# Nanobody mutants against V-type ATP synthase subunit F

The target was subunit F of a bacterial V-type ATP synthase, and the binder was a nanobody (VHH).

Target sequence: MYKAAVIGDTASVSGFAALGLSVFCETESGRISKLINRLAANDFAVIYITEPAAVLVEDTIKKYRSSKLPAIVLIPAIDGNTGNGMRALHEAVEKAVGSDILNQKGA

Starting nanobody: EVQLVESGGGLVQPGRSLTLSCAASGFTVERYLMGWYRQAPGKQRELVAAIQWSGTAYIDSVRGRFTISRDNAKNSIYLQMNSLRPEDTALYYCARYDVDSGTGPKKIYWGQGTQVTVSS

Computed backbone of the complex, before any changes:
Amino acid sequence: MYKAAVIGDTASVSGFAALGLSVFCETESGRISKLINRLAANDFAVIYITEPAAVLVEDTIKKYRSSKLPAIVLIPAIDGNTGNGMRALHEAVEKAVGSDILNQKGA
Amino acid sequence: EVQLVESGGGLVQPGRSLTLSCAASGFTVERYLMGWYRQAPGKQRELVAAIQWSGTAYIDSVRGRFTISRDNAKNSIYLQMNSLRPEDTALYYCARYDVDSGTGPKKIYWGQGTQVTVSS
């Protein structure tokens, strides 16, 4: 069974609950690092993490870079000016997964 | 060209406060992941706080004492440092990240740094 999580500040991640992801509101480096290790040990296939949170825990993220699971995917924090968190999250996931796909598509 | 100019450092007594400023040119700070690093004598440079839009994050040792913020009108970011300790003595750098392809930061642009010395 596929499990997915999202980690970051509340404003950026709370909308993912509507998409069925496990949502974790954490913004302190030690708590984020422990959380990533715990999720990796509990069969999560993918962990989305906001860019401000991710840069604080780069060493932990590198630990899983060569692992099959979990995939750790960086997303931007929510743009407070858009008023549409779902669109911002969609765009962030597309950028995180493959900008090369988007460039090929735009030819 | 991207430029980052830090200011606001100085010599202060333990328990006092300082506000560091970073004026950016060549890009709009609102659109980028930004951060403050510090490097203490004999230590490696470490990230202490990061900001992107409304999202902030901090290392454990500065949480509750340091606040990162952004002023879009002045194209600047700040680090409010309260309850300063001798352990906070370091050269503080402003940084802009280019995050590419979802794999983490690819490039980091640095300022020249501003010195904070906390000494009794």
């Amino acid at each position: 069974m596929y499990k997915a999580a999202v980690i970051g500040d509340t404003a950026s991640v709370s909308g993912f609950a509507a998409l069925g992801l496990s949502v974790f509101c954490e913004t302190e480096s030690g708590r984020i690092s422990k959380l990533i290790n715990r999720l990796a040990a509990n069969d999560f296939a993918v962990i989305y993490i906001t860019e401000p949170a991710a840069v604080l825990v780069e060493d932990t993220i590198k630990k899983y870079r060569s692992s099959k699971l979990p995939a750790i995917v960086l997303i931007p924090a929510i743009d407070g000016n858009t008023g549409n968190g779902m669109r911002a999250l969609h765009e962030a996931v597309e950028k995180a997964v493959g900008s090369d796909i988007l460039n090929q598509k735009g030819a | 060209e991207v430029q980052l100019v830090e200011s606001g450092g100085g010599l202060v007594q333990p328990g006092r406060s300082l506000t560091l400023s970073c004026a950016a040119s060549g890009f709009t700070v609102e659109r980028y992941l930004m951060g403050w690093y510090r490097q203490a004598p004999g230590k490696q440079r470490e990230l202490v706080a990061a900001i992107q839009w409304s999202g902030t994050a901090y290392i454990d040792s500065v949480r509750g004492r340091f606040t990162i913020s952004r002023d879009n009108a002045k194209n600047s970011i700040y680090l409010q440092m309260n309850s300063l300790r001798p352990e906070d003595t370091a050269l503080y750098y402003c940084a802009r990240y280019d995050v590419d392809s979802g794999t983490g930061p690819k490039k980091i642009y640095w300022g020249q740094g501003t010195q904070v010395t906390v000494s009794s």

The site combined a helical stretch of the target, including E51, P52, V55 and L56, with loops at T27–E28 and P76–G80. The nanobody's CDR2 reached both loops and the helix, while CDR1, CDR3 and the framework added contacts. Numbering is sequential along each chain and follows no antibody scheme.

All structures were computed, and every outcome is a prediction from a modeled interface, not a measurement. Each mutant was compared with the working design, the best so far, which at first was the starting nanobody.

## 1. W53F+S54L

W53F+S54L was predicted to bind far worse and was dropped. In CDR2, W53 had rested against target I78 and D79, while S54 grazed target D9, A11 and I78. The mutant had no reliable pose, and the effects of its mutations could not be separated.

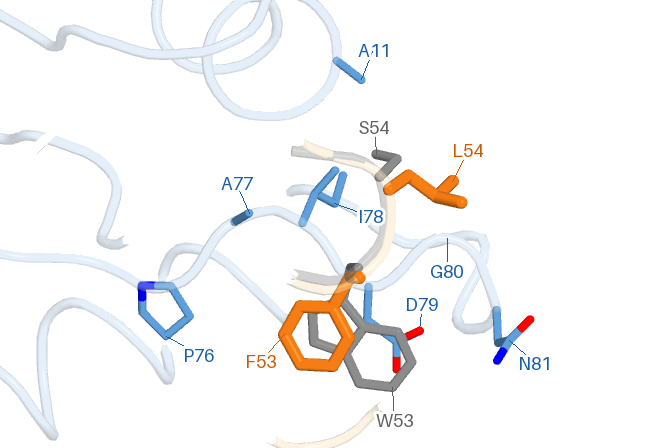
W53F+S54L overlaid on the earlier pose near target A11, I78 and D79, with old side chains gray, new ones orange and target residues blue. Here and below, any dashes link polar atoms that lie close in one sampled model; the text counts only contacts that most of the models share.

## 2. A50R

A50R scored far below the working design. The methyl group of A50 in CDR2 had sat against target P52, and the mutant could not be placed with confidence. A long, charged arginine probably did not fit there, even with target E51 nearby.

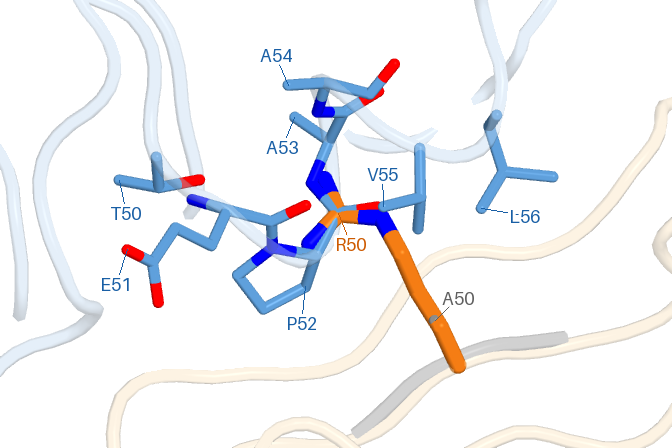
A50R overlaid on the earlier pose near target E51, P52 and V55.

## 3. I59F+P105H

By the model, I59F+P105H was far less likely to bind. I59 in CDR2 had contacted target L56, and P105 in CDR3 had met target V55 and E58. Either larger side chain might have crowded the helix, but no dependable pose emerged to show this.

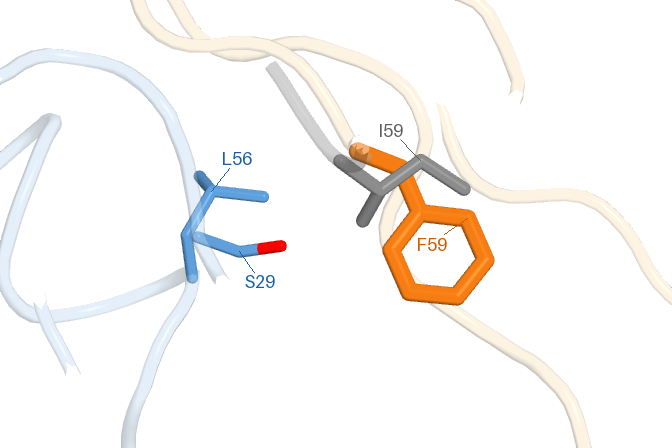
I59F overlaid on the earlier pose near target S29 and L56.

## 4. S54I

S54I was predicted to bind far worse, so the starting nanobody remained the working design. This CDR2 serine had only brushed target D9, A11 and I78, yet replacing it left the pose uncertain. The position probably lacked room for a branched hydrophobic side chain.

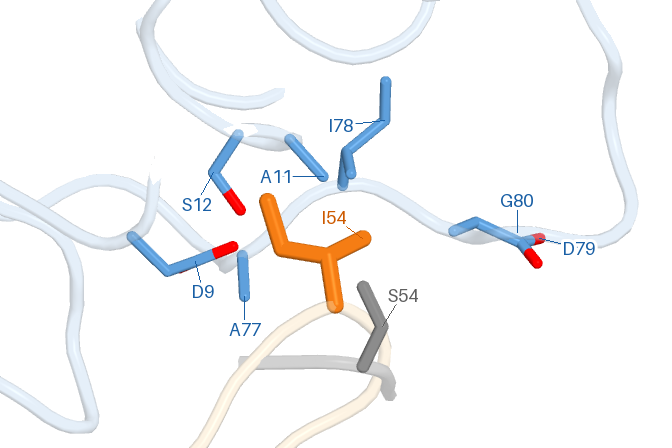
S54I overlaid on the earlier pose near target D9, A11 and I78.

## 5. G104F

G104F scored above the working design and replaced it. The CDR3 glycine had hardly reached target L74, whereas phenylalanine lay against target A54, E58, I61 and L74. The ring likely helped by covering a largely nonpolar patch. Binder A57 also gained contact with target T27.

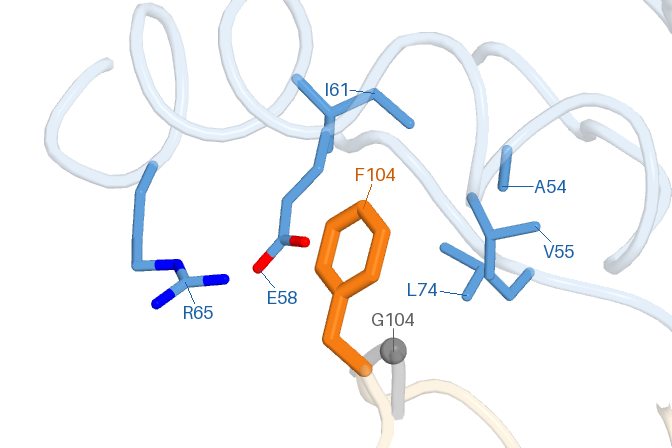
G104F beside target A54, E58, I61 and L74.

## 6. T56P+F104L

T56P+F104L scored far below the new working design. T56 in CDR2 had lightly touched target D9, T27 and P52, while F104 covered the patch around target I61 and L74. No reliable pose resulted. Proline may have distorted CDR2, or leucine may have covered the patch poorly, but neither mutation was tested alone.

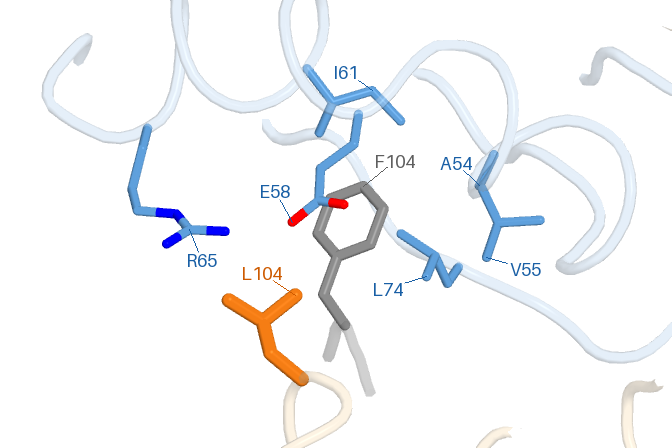
F104L overlaid on the earlier pose near target E58, I61 and L74.

## 7. W53G

W53G was predicted to bind better and was carried forward. Removing the CDR2 tryptophan gave up most of its contact with target I78 and D79. However, binder S54 gained a backbone-to-backbone hydrogen bond with target I78, and binder F104 reached target V55. Small, flexible glycine probably let CDR2 settle against the target loop.

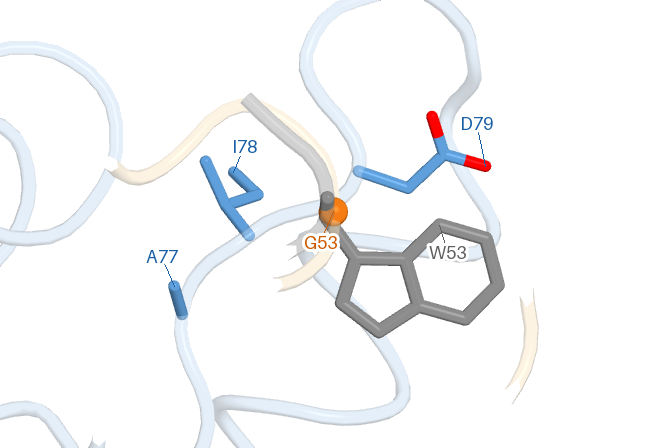
W53G beside target A77, I78 and D79.

## 8. V99I

V99I scored about level with the working design and was not kept. Both side chains at this CDR3 position leaned on target E51, and the extra carbon found no new partner.

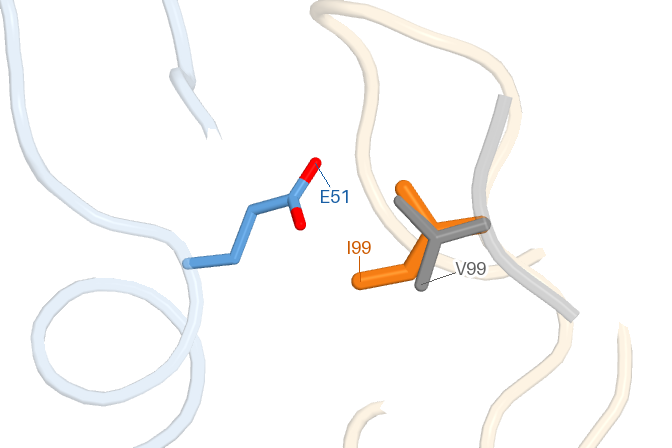
V99I beside target E51.

## 9. A50S

A50S left predicted binding about the same, so alanine stayed. Serine kept the CDR2 contact with target P52 and added a hydrogen bond to its backbone, while binder A57 lost contact with that proline. The gain and loss may have offset each other.

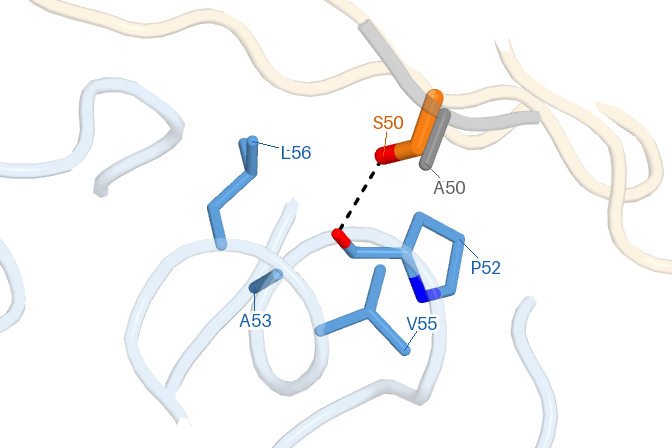
A50S beside target P52, A53 and V55.

## 10. Q52L

Q52L was far less likely to bind, by the model. The CDR2 glutamine had hydrogen-bonded to target E51 and the backbone of target A77. Leucine still touched target E51, P52 and A77, but lost those bonds and the contact with target P76. Nonpolar contact apparently could not replace the amide's link between helix and loop.

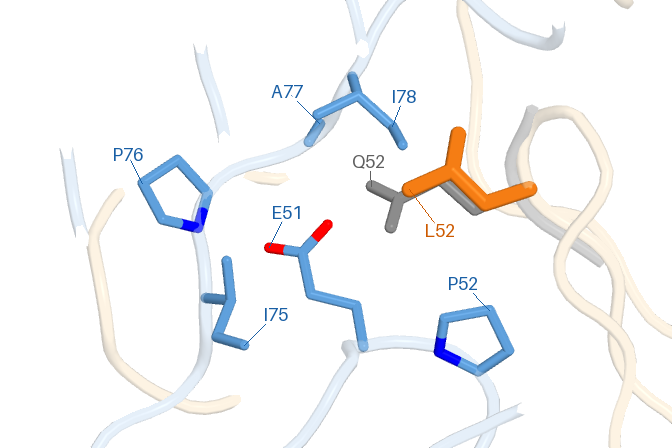
Q52L beside target E51, P52, P76 and A77.

## 11. S54A+Y97I

S54A+Y97I was predicted to bind better and became the working design. In CDR2, alanine kept the backbone pairing with target I78 but lost serine's additional hydrogen bond to it. In CDR3, isoleucine only grazed target V55, where tyrosine had rested, and binder V99 gained contact with target L74. These changes did not clearly explain the improvement, and neither mutation could be credited alone.

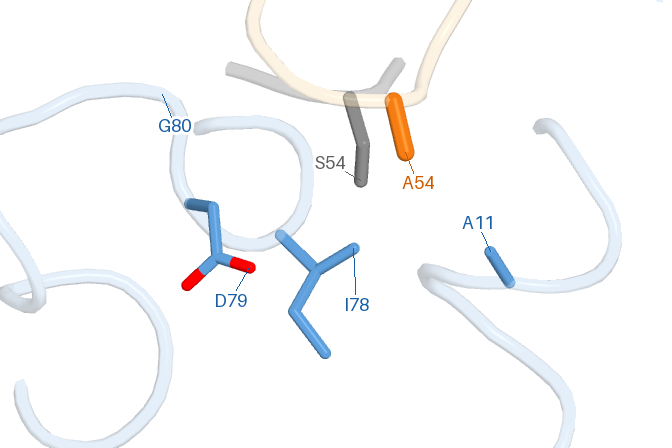
S54A beside target A11, I78 and D79.

## 12. Q52K

Q52K scored far below the working design. Lysine formed a salt bridge with target E51 but lost glutamine's hydrogen bonds and its contacts with target P76 and A77. Elsewhere, binder A54 and I97 settled against target I78 and V55, respectively, while binder F104 left V55. As with leucine, a poorer link from CDR2 to the target loop was the likely cost.

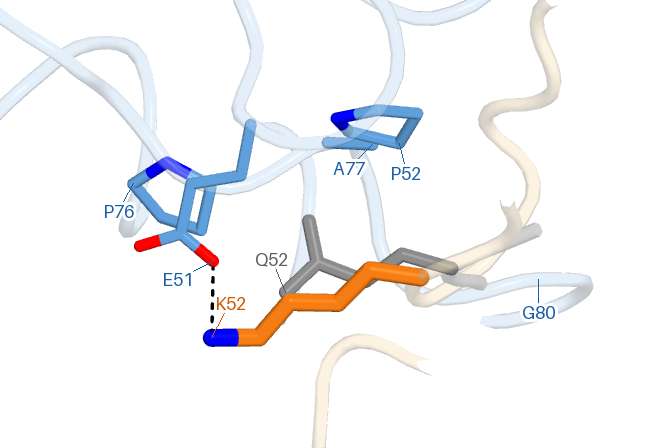
Q52K beside target E51, P52, P76 and A77.

## 13. G55L

G55L was predicted to bind far worse. The CDR2 glycine had skimmed target D9, P52 and A77, and the mutant had no trustworthy pose. Leucine may have crowded this spot or disfavored a backbone shape that glycine allowed.

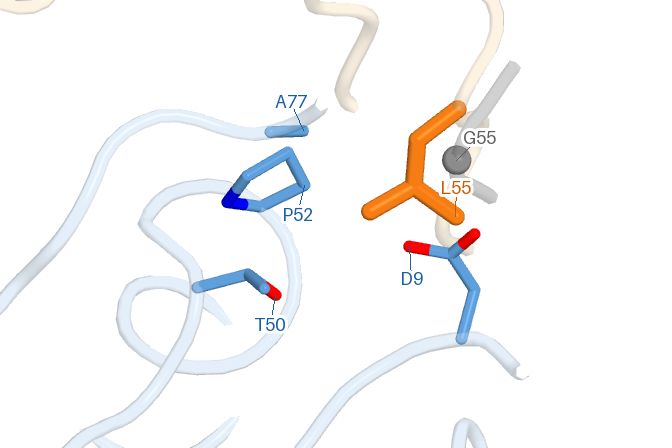
G55L overlaid on the earlier pose near target D9, P52 and A77.

## 14. G102Q

By the model, G102Q was about as likely to bind as the working design, and it was set aside. Glycine and glutamine both made only marginal contact with target R65, suggesting that this CDR3 position lay at the rim of the interface.

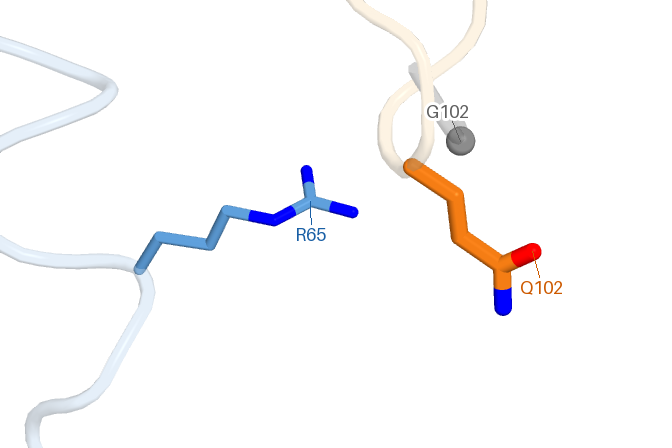
G102Q beside target R65.

## 15. V99L

V99L scored on a par with the working design, and valine stayed. Leucine kept the CDR3 contact with target E51 but lost the one with target L74, which apparently mattered little by itself.

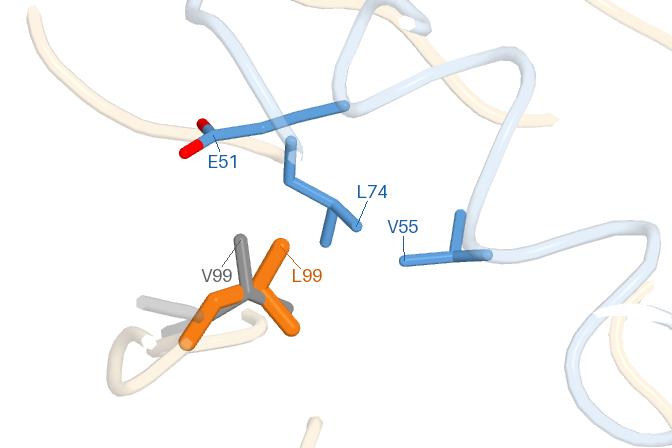
V99L beside target E51, V55 and L74.

## 16. G55A

G55A scored below the working design. The new methyl group in CDR2 met target D9, but binder Q52 lost its close fit against target E51, and binder A54 lost its backbone hydrogen bond with target I78. Together with the larger drop for leucine, this suggested that even a small side chain displaced the loop.

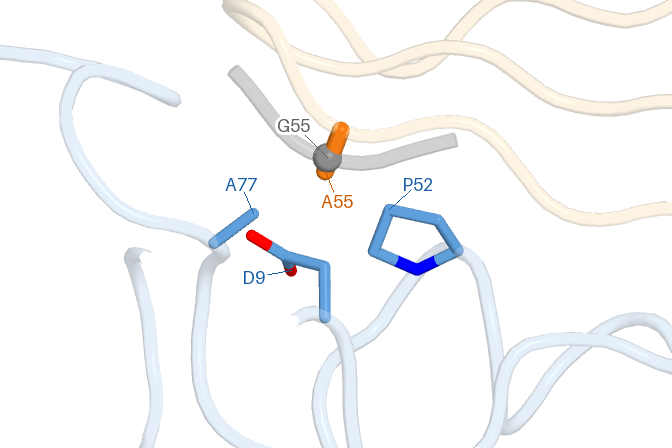
G55A beside target D9, P52 and A77.

## 17. T56H

T56H was predicted to bind about equally well and was not adopted. Like threonine, histidine at this CDR2 position only brushed target D9 and T27. It also grazed target P52, while binder A57 lost contact there, so the ring seemed to add little.

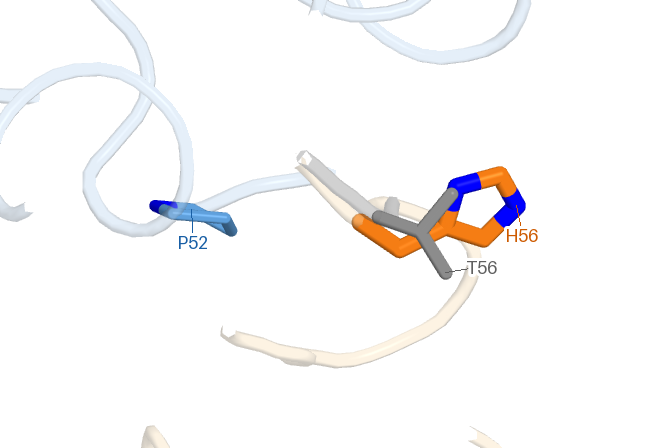
T56H beside target P52.

## The final design

The best design overall was mutant 11, which carried W53G+S54A+Y97I+G104F. It was predicted to bind far better than the start, and its interface was modeled with confidence.

Final sequence: EVQLVESGGGLVQPGRSLTLSCAASGFTVERYLMGWYRQAPGKQRELVAAIQGAGTAYIDSVRGRFTISRDNAKNSIYLQMNSLRPEDTALYYCARIDVDSGTFPKKIYWGQGTQVTVSS

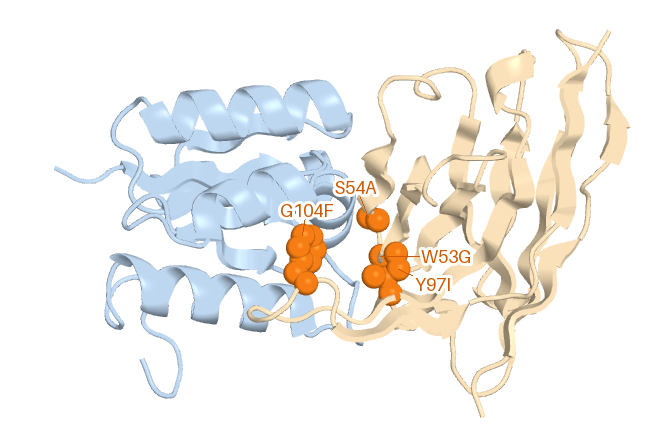
The final complex, with the target pale blue, the binder pale orange and side chains that differ from the start as orange spheres.

## What this target wants from a binder

The predictions favored a compact CDR2 with well-placed hydrogen bonds. Binder Q52 linked target E51 to the A77 backbone, and neither leucine nor lysine could stand in for it. Small residues followed it: G53, A54 and G55, with the backbone at position 54 paired to target I78. Binder position 50 accepted alanine or serine against target P52.

In CDR3, the model favored phenylalanine at 104, covering target A54, V55, E58, I61 and L74. Binder L33, L47 and A57 also lay against the helix, while Y58, D60 and R63 made polar contacts along target T27–G30, though none of these was varied. The mutations tried at binder positions 99 and 102, and histidine at 56, made little difference.

The predictions argued against arginine at binder position 50, loss of the amide at 52, branched bulk at 54 and even a methyl group at 55. I59F+P105H and T56P+F104L were disfavored as pairs. Light contact in CDR2 was a poor guide to whether a larger side chain would fit.